# Side-chain changes in a nanobody modelled against a DUF4240 domain-containing protein

The starting design was a 114-residue nanobody whose three CDR loops sat against a largely helical surface of the target, a DUF4240 domain-containing protein. The structures and binding effects described here, however plausible, were computed rather than measured.

Target sequence: MKNYYFFLSFFLILSAAGFSQNKTTNTDELVTSTDSIVDAPKINLDSIQFKASSEMLDEEKYWAIIEKSIKETTNQEDQEIFLVSEIEHLSPKEMIGFRLRTDKLLFDSYTSNLWCANYVISNGASEDGFDYFRCWLISRGKEAFYKTQETPDYLVNLVGNEPEVHDFEGFWYVGMNAFKNMTHKDAEAYIDYENFKTNDENYPILEFNWNVDEPKTMEVICPVLFKKFWKK

Starting nanobody: QVQLVESGGGLVQAGGSLRLSCAASGSISRYQAVGWYRQAPGKQRELVAAIFKGGGTTYADSVKGRFTLSRDNAKNTVYLQMNSLKPEDTAVYYCNVRKFRQYWGQGTQVTVSS

Computed backbone of the complex, before any changes:
């Protein structure tokens, strides 16, 4: 077990993250409607097959849900609502699995190159903003996620022409919200963190191969994005 | 990144009590889970207790009824009240907060003598 402190925590949410927009991330208030709660039978978790799970949702199934949400909606607010509703059709174990797959993809995309790309398209980024950006990237589907990892300039196909923050914090909660709606229990109590591989260690300490004071180092990583978006 | 500083550990006789505190350098109310883990020599680190953002709690079976987890969001502090301590509670206790990633304190030693 690596035990470490980072000094990077003072990169708490700056203007790029848009914390002031506070999308209804306090989802508890949104899910208290009795009409939605009574549509399905409650599951007795004491009588079911798991106390806690470390099993990610099957990746093809995960992406199929994401792709359907993209096809069926036109904005993030509607996509978030659609995802919760779609995930509610899964078993409680699979709802946990959705959250765990999301965490795996967030872990895998925590890289210096992607950080740089986000920094360039947003004209700055914070650690929280980078978390929210990676949620957004996953919400754009399998191809967008993996091609951007491979080639950060792929983002040029996903964003507009002006520097802009791309974040979707609400995406991270959709599986947990579905779980709460269907079981009235907190999903966190049913995650087996001891055996979930991406949770076995803190996120890596990134050694950045780029520096804002040396803009050429950023251009090497994502030349198309840099030319289009970086004005500093 | 939040920094976590534990305090309140020490040596105590079996049957005694200790209160651990974890002071955070920033808001703890934004984390999905906050709580405590412990690691005895030669053992894996194990969850002791956690409070979730939605208000739910979990406790390890070995500490239920003896330990009480609480938090004070205004002070950014998490507490672990440990009563009826047993020698098997001897461990380094770590404060933990979790959202997209985890953050750990440096740990505080609790030693329960028989």
């Amino acid at each position: 077990m690596k035990n470490y402190y980072f000094f990077l925590s003072f990169f708490l949410i700056l203007s790029a993250a848009g914390f002031s927009q506070n999308k209804t991330t306090n989802t508890d208030e949104l899910v208290t409607s009795t009409d939605s709660i009574v549509d399905a039978p409650k599951i007795n978790l004491d009588s079911i097959q798991f106390k806690a799970s470390s099993e990610m949702l099957d990746e093809e199934k995960y992406w199929a849900i994401i792709e359907k949400s993209i096809k069926e909606t036109t904005n993030q607010e509607d996509q978030e609502i659609f995802l919760v509703s779609e995930i509610e059709h899964l078993s409680p174990k699979e709802m946990i699995g959705f959250r765990l797959r999301t965490d795996k993809l967030l872990f895998d995309s925590y890289t210096s190159n992607l950080w740089c790309a986000n920094y360039v398209i947003s004209n700055g980024a914070s650690e929280d903003g980078f978390d929210y950006f990676r949620c957004w990237l996953i919400s754009r589907g399998k191809e967008a996620f993996y091609k951007t990892q491979e080639t950060p300039d792929y983002l040029v196909n996903l964003v507009g022409n002006e520097p802009e923050v791309h974040d979707f914090e609400g995406f991270w909660y959709v599986g947990m919200n579905a779980f709460k709606n269907m079981t009235h229990k907190d999903a966190e109590a049913y995650i087996d963190y001891e055996n979930f591989k991406t949770n076995d260690e803190n996120y890596p300490i990134l050694e950045f191969n780029w520096n804002v004071d040396e803009p050429k180092t950023m251009e090497v990583i994502c030349p198309v994005l840099f030319k289009k978006f970086w004005k500093k | 990144q939040v920094q976590l500083v534990e305090s309140g550990g020490g040596l105590v006789q079996a049957g005694g009590s200790l209160r651990l505190s974890c002071a955070a350098s920033g808001s703890i109310s934004r984390y999905q889970a906050v709580g405590w883990y412990r690691q005895a020599p030669g053992k894996q680190r194990e969850l002791v207790a956690a409070i979730f953002k939605g208000g739910g709690t979990t406790y390890a079976d070995s500490v239920k009824g003896r330990f009480t987890l609480s938090r004070d969001n205004a002070k950014n502090t998490v507490y672990l009240q440990m009563n009826s301590l047993k020698p098997e509670d001897t461990a380094v206790y770590y404060c933990n907060v979790r959202k997209f990633r985890q953050y750990w304190g440096q740990g505080t030693q609790v030693t329960v003598s028989s």

Numbering runs sequentially along each chain, without an antibody scheme. In the binder's CDR3, F100 lay among target L106, D131, Y132, C135 and W172. Binder R101 formed salt bridges with target E127 and D131, and binder K99 with target E169, while binder R98 rested on target Y193. CDR1 set R30 against target D128, and Q32 against target W172, M176 and E188. CDR2 laid F52 across target D186, E188 and A189.

## 1. R30→K, G56→R and F100→W

Relative to the starting design, R30→K, G56→R and F100→W made the predicted interaction far weaker. The mutant could not be placed reliably on the target. Tryptophan may have been too bulky for the site that held binder F100, although the other changes could also have contributed.

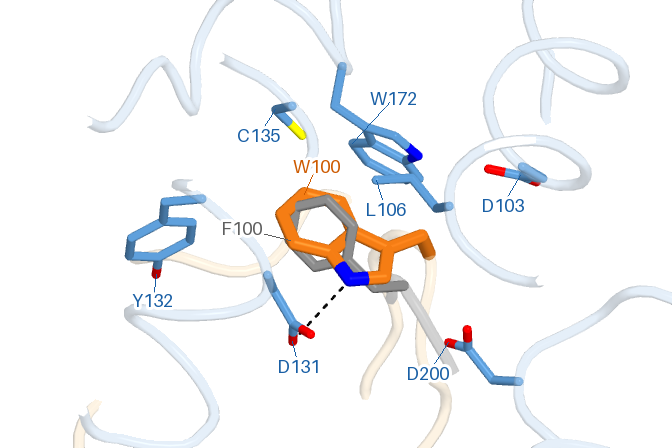
F100→W near target L106, Y132 and W172, with the old side chain gray, the new one orange and target residues blue. Dashes in these pictures mark polar contacts in a single prediction; some don't hold up in repeat predictions, and the text doesn't count them.

## 2. R101→K

R101→K brought essentially no change in predicted binding, and the starting design remained the running best. Lysine kept the salt bridges to target E127 and D131 and the contact with target Y203, suggesting that positive charge mattered more here than arginine's particular shape.

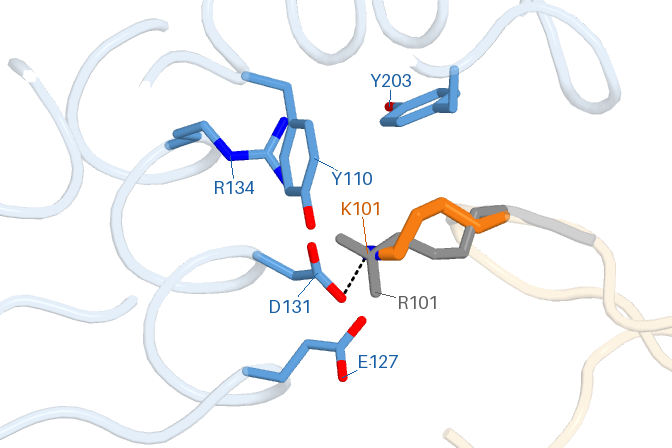
R101→K with target E127, D131, R134 and Y203.

## 3. F100→V and Q102→R

With F100→V and Q102→R, predicted binding weakened. The smaller valine no longer reached target L106 or C135, and binder residue 102 exchanged a hydrogen bond to the target N199 backbone for a salt bridge with target E201. The nanobody shifted, taking its K99 away from target E169 and W172. New salt bridges from binder R30 and R98 to target E169 and D200 apparently did not offset these losses.

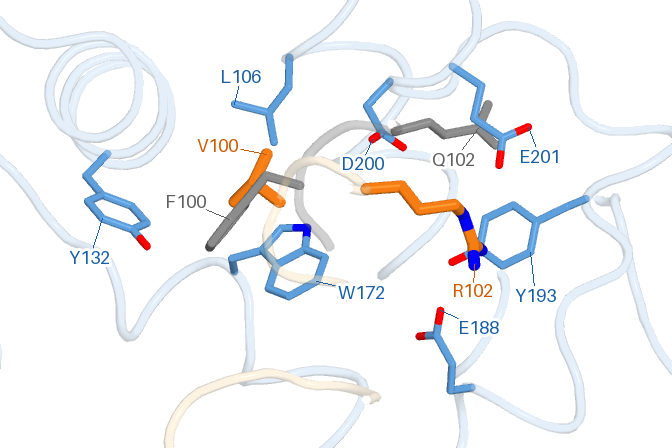
F100→V and Q102→R with target L106, Y132, W172, Y193 and E201.

## 4. G56→Y, K99→L and R101→L

The form carrying G56→Y, K99→L and R101→L was predicted to grip the target far less tightly. No dependable pose emerged. Leucine cannot replace the salt bridges to target E169, E127 and D131, a plausible cause, though added bulk near target D186 may also have interfered.

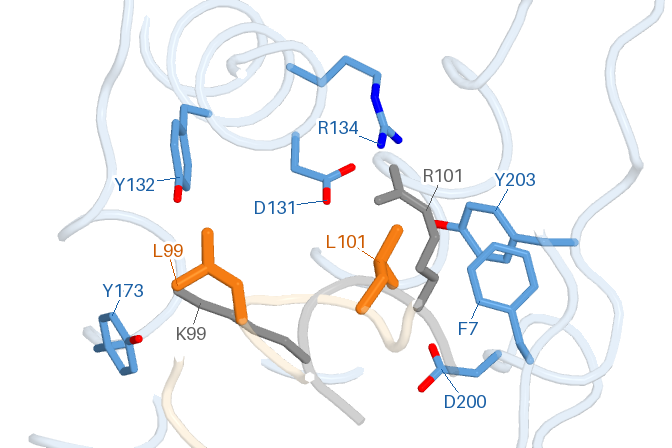
R101→L and K99→L with target D131, Y132, Y173 and Y203.

## 5. K99→R and R101→V

Relative to the running best, K99→R and R101→V seemed to strongly disfavor formation of the modelled complex, whose geometry became uncertain. Binder position 99 stayed positive, so suspicion fell mainly on valine, which cannot pair with target E127 and D131.

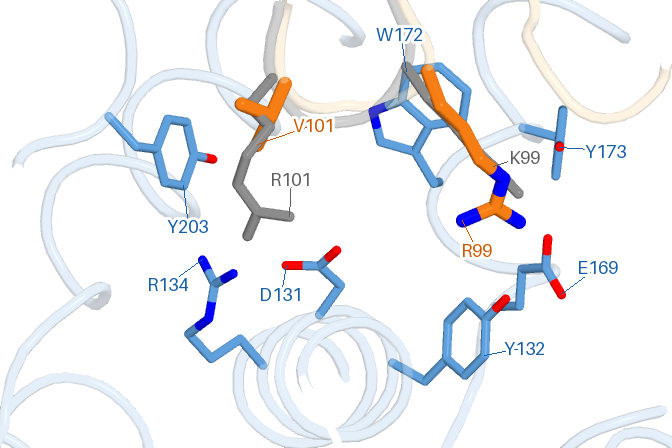
R101→V and K99→R, laid onto the earlier design's pose, with target D131, E169, W172 and Y203.

## 6. F52→I, G56→A and R98→K

The mutant with F52→I, G56→A and R98→K came out far behind the running best in predicted binding, without a trustworthy pose. It lacked both the aromatic ring that had covered target D186, E188 and A189 and the arginine that had met target Y193. The loss could not be assigned to any one change.

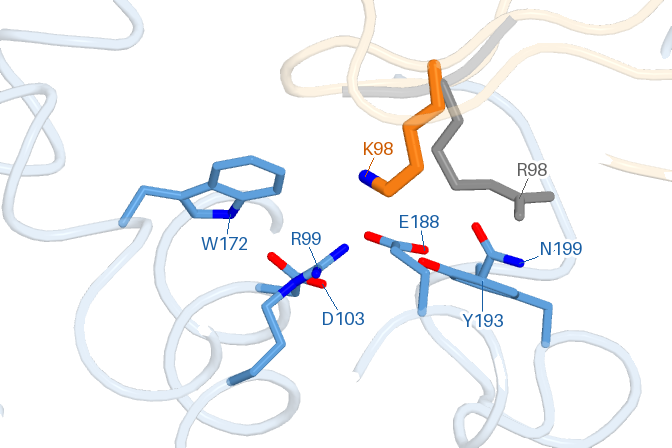
R98→K, laid onto the earlier design's pose, with target R99, E188 and Y193.

## 7. K99→H

Relative to the running best, K99→H made the predicted interaction stronger. Histidine stayed against target W172 but gave up the salt bridge to target E169. As the pose shifted, binder R98 gained contact with target E188, while binder R101 lost its packing against target E127 and binder Q102 its hydrogen bond to target N199. A compact ring may have suited these aromatic surroundings, but the contacts did not clearly explain the gain. The mutant became the running best.

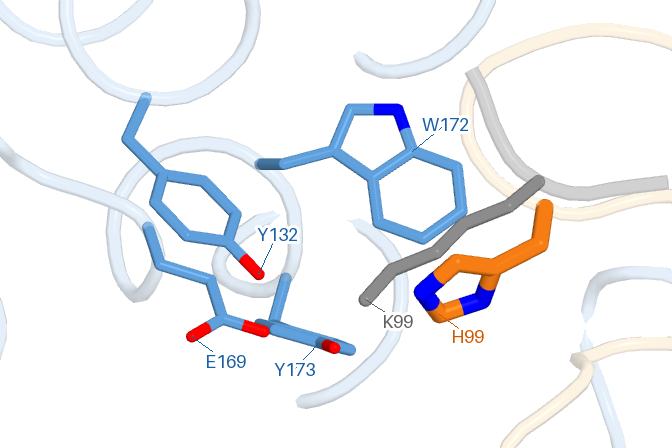
K99→H with target Y132, E169, W172 and Y173.

## 8. F52→Y, R98→E and F100→G

F52→Y, R98→E and F100→G produced a large predicted regression from the running best, leaving no credible placement. Glycine removed the side chain that had filled the site between target L106, Y132 and W172. Glutamate put a negative charge where binder R98 had touched the acidic target E188. Either could have been costly.

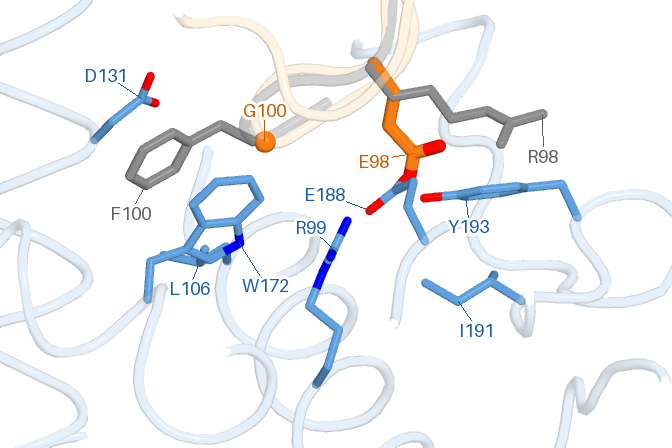
F100→G and R98→E, laid onto the earlier design's pose, with target L106, W172, E188 and Y193.

## 9. Q32→M and H99→I

With Q32→M and H99→I, predicted binding weakened sharply and the pose moved. Methionine still met target W172 and M176 but traded target E188 for Y173. Isoleucine only grazed target W172, against which histidine had packed, so a branched aliphatic group may have been a poor substitute for the ring.

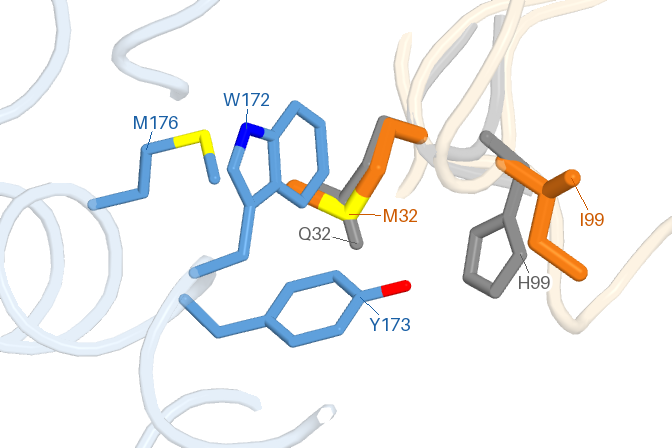
Q32→M and H99→I with target W172, Y173 and M176, the old binder laid onto the new pose.

## 10. Q32→V and F100→I

The form carrying Q32→V and F100→I was predicted to grip the target more tightly. Valine retained contact with target W172 and E188. Isoleucine lost target C135 and E169 but, unlike the valine of mutant 3, still reached target L106. Hydrogen bonds appeared from the binder's G56 backbone, R98 and H99 to target D186, Y193 and E169, respectively. The smaller side chains may have let the loops settle more favorably, and both were carried forward in the new running best.

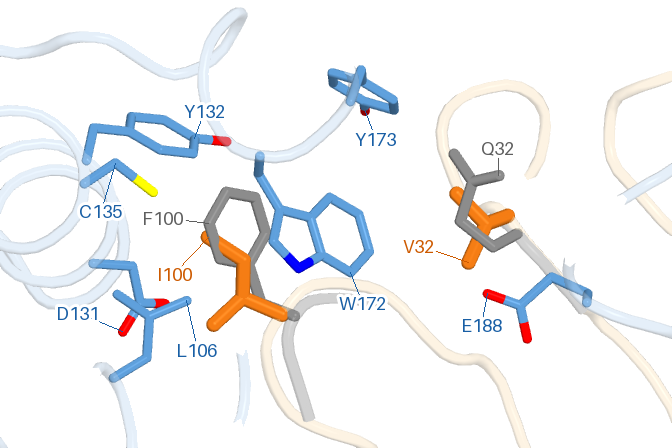
F100→I and Q32→V with target L106, Y132, W172 and E188.

## 11. G56→D and Y103→H

Relative to the running best, G56→D and Y103→H seemed to leave predicted complex formation unaffected. Aspartate added packing and a hydrogen bond to the backbone of target D186, but brought like charges together, perhaps cancelling the benefit. Binder Y103 had only brushed target D128, and histidine made no lasting contact. Neither change was kept.

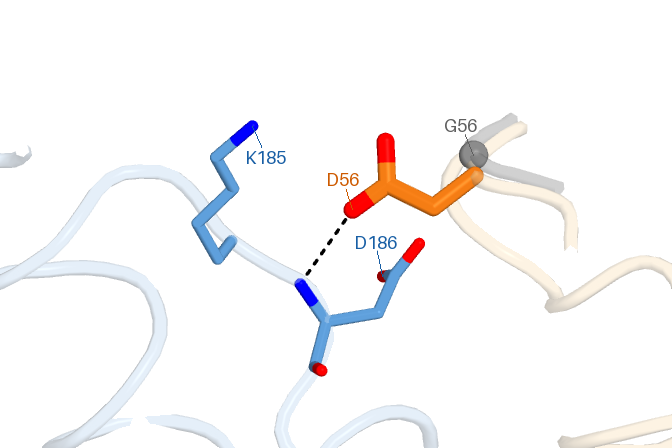
G56→D with target K185 and D186.

## 12. V32→T and F52→Y

The mutant with V32→T and F52→Y came out about level with the running best in predicted binding. Threonine added a hydrogen bond to target E188 and contacts with target Y173 and M176, while tyrosine covered the same patch as phenylalanine. These gains may have been offset as binder I100 left target L106 and binder R98 approached the like-charged target R99. The running best stood.

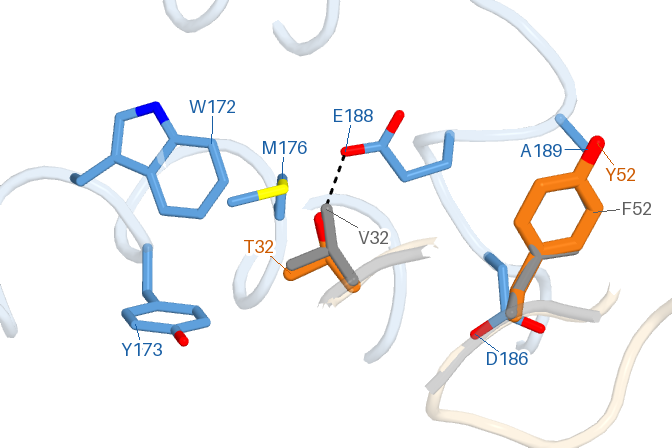
V32→T and F52→Y with target W172, M176, D186, E188 and A189.

## 13. K53→V, G54→S and G56→S

Relative to the running best, K53→V, G54→S and G56→S made the predicted interaction stronger. The glycines had bonded to target D186 through their backbones. Both serines now offered it side-chain hydrogen bonds, and binder S54 also kept the backbone bond. Binder residue 53 made only glancing contact before and after. Small hydroxyl donors suit a carboxylate, which may explain the gain, although no change was tested alone. All three entered the running best.

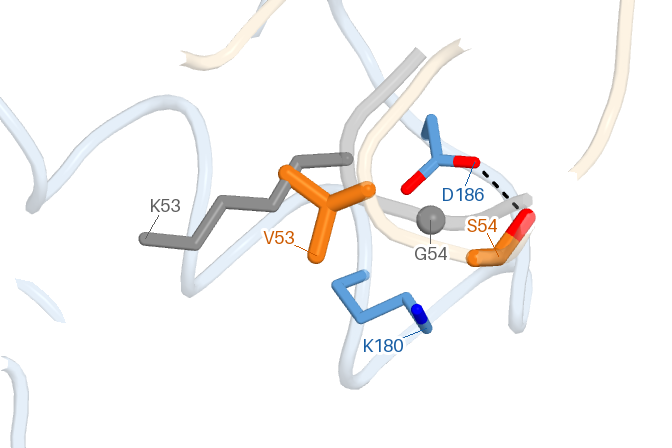
G54→S and K53→V with target K180 and D186, the old binder laid onto the new pose.

## 14. S56→G and R101→F

S56→G and R101→F marked a large predicted regression from the running best. Phenylalanine lay against target Y110 and Y203 but forfeited the salt bridges to target E127 and D131, and glycine lost the hydrogen bond to target D186. The pose shifted, parting binder H99 from target E169 and breaking the backbone bond of binder S54. Earlier running bests had tolerated G56, so the missing charge was the likelier cause.

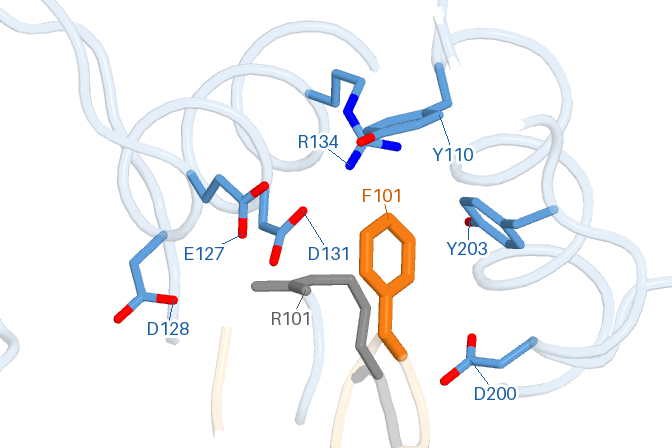
R101→F with target Y110, E127, D131 and Y203.

## 15. R30→L, R98→P and I100→T

With R30→L, R98→P and I100→T, predicted binding weakened greatly, and no reliable arrangement was found. Binder R30 had become peripheral, but binder R98 had held a salt bridge to target E188 and a hydrogen bond to target Y193. Proline could supply neither and may have distorted CDR3, while threonine brought polarity to a largely hydrophobic site.

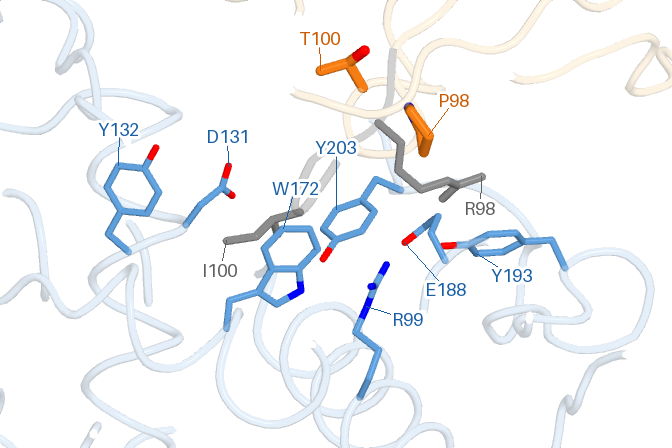
I100→T and R98→P, laid onto the earlier design's pose, with target Y132, W172, E188 and Y193.

## The final design and the target's preferences

Mutant 13 was the best overall, with far stronger predicted binding than the start and a confidently modelled interface. It carried Q32→V, K53→V, G54→S, G56→S, K99→H and F100→I.

Final nanobody: QVQLVESGGGLVQAGGSLRLSCAASGSISRYVAVGWYRQAPGKQRELVAAIFVSGSTTYADSVKGRFTLSRDNAKNTVYLQMNSLKPEDTAVYYCNVRHIRQYWGQGTQVTVSS

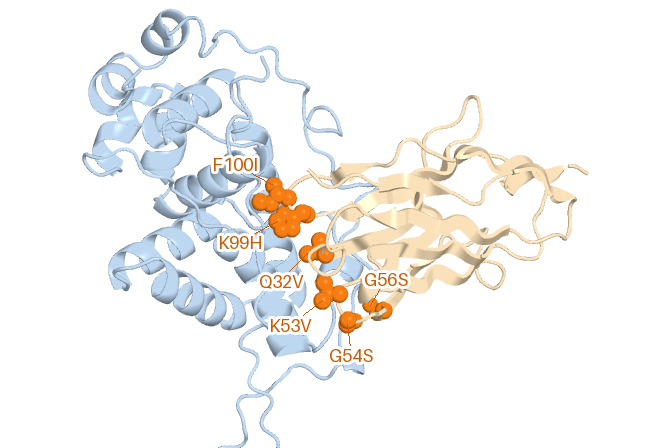
The whole final complex, with the target pale blue, the binder pale orange and side chains that differ from the start as orange spheres.

The predictions favored an interface centered on the binder's CDR3. They favored arginine at 98 for target E188 and Y193, and histidine at 99 against target Y132, E169 and W172, the only improvement traced to a single change. Binder position 100 suited isoleucine or phenylalanine, hydrophobic groups spanning target L106 and W172. Binder position 101 suited arginine or lysine, facing target E127 and D131.

Around this core, the predictions favored valine or threonine at binder position 32, an aromatic ring at 52, and small hydrogen-bond donors at 54 and 56 beside target D186. They argued against an uncharged residue at binder position 101, an acid or proline at 98, an aliphatic residue at 99, and a very large, small or polar one at 100, although each of these warnings came from mutants with several changes.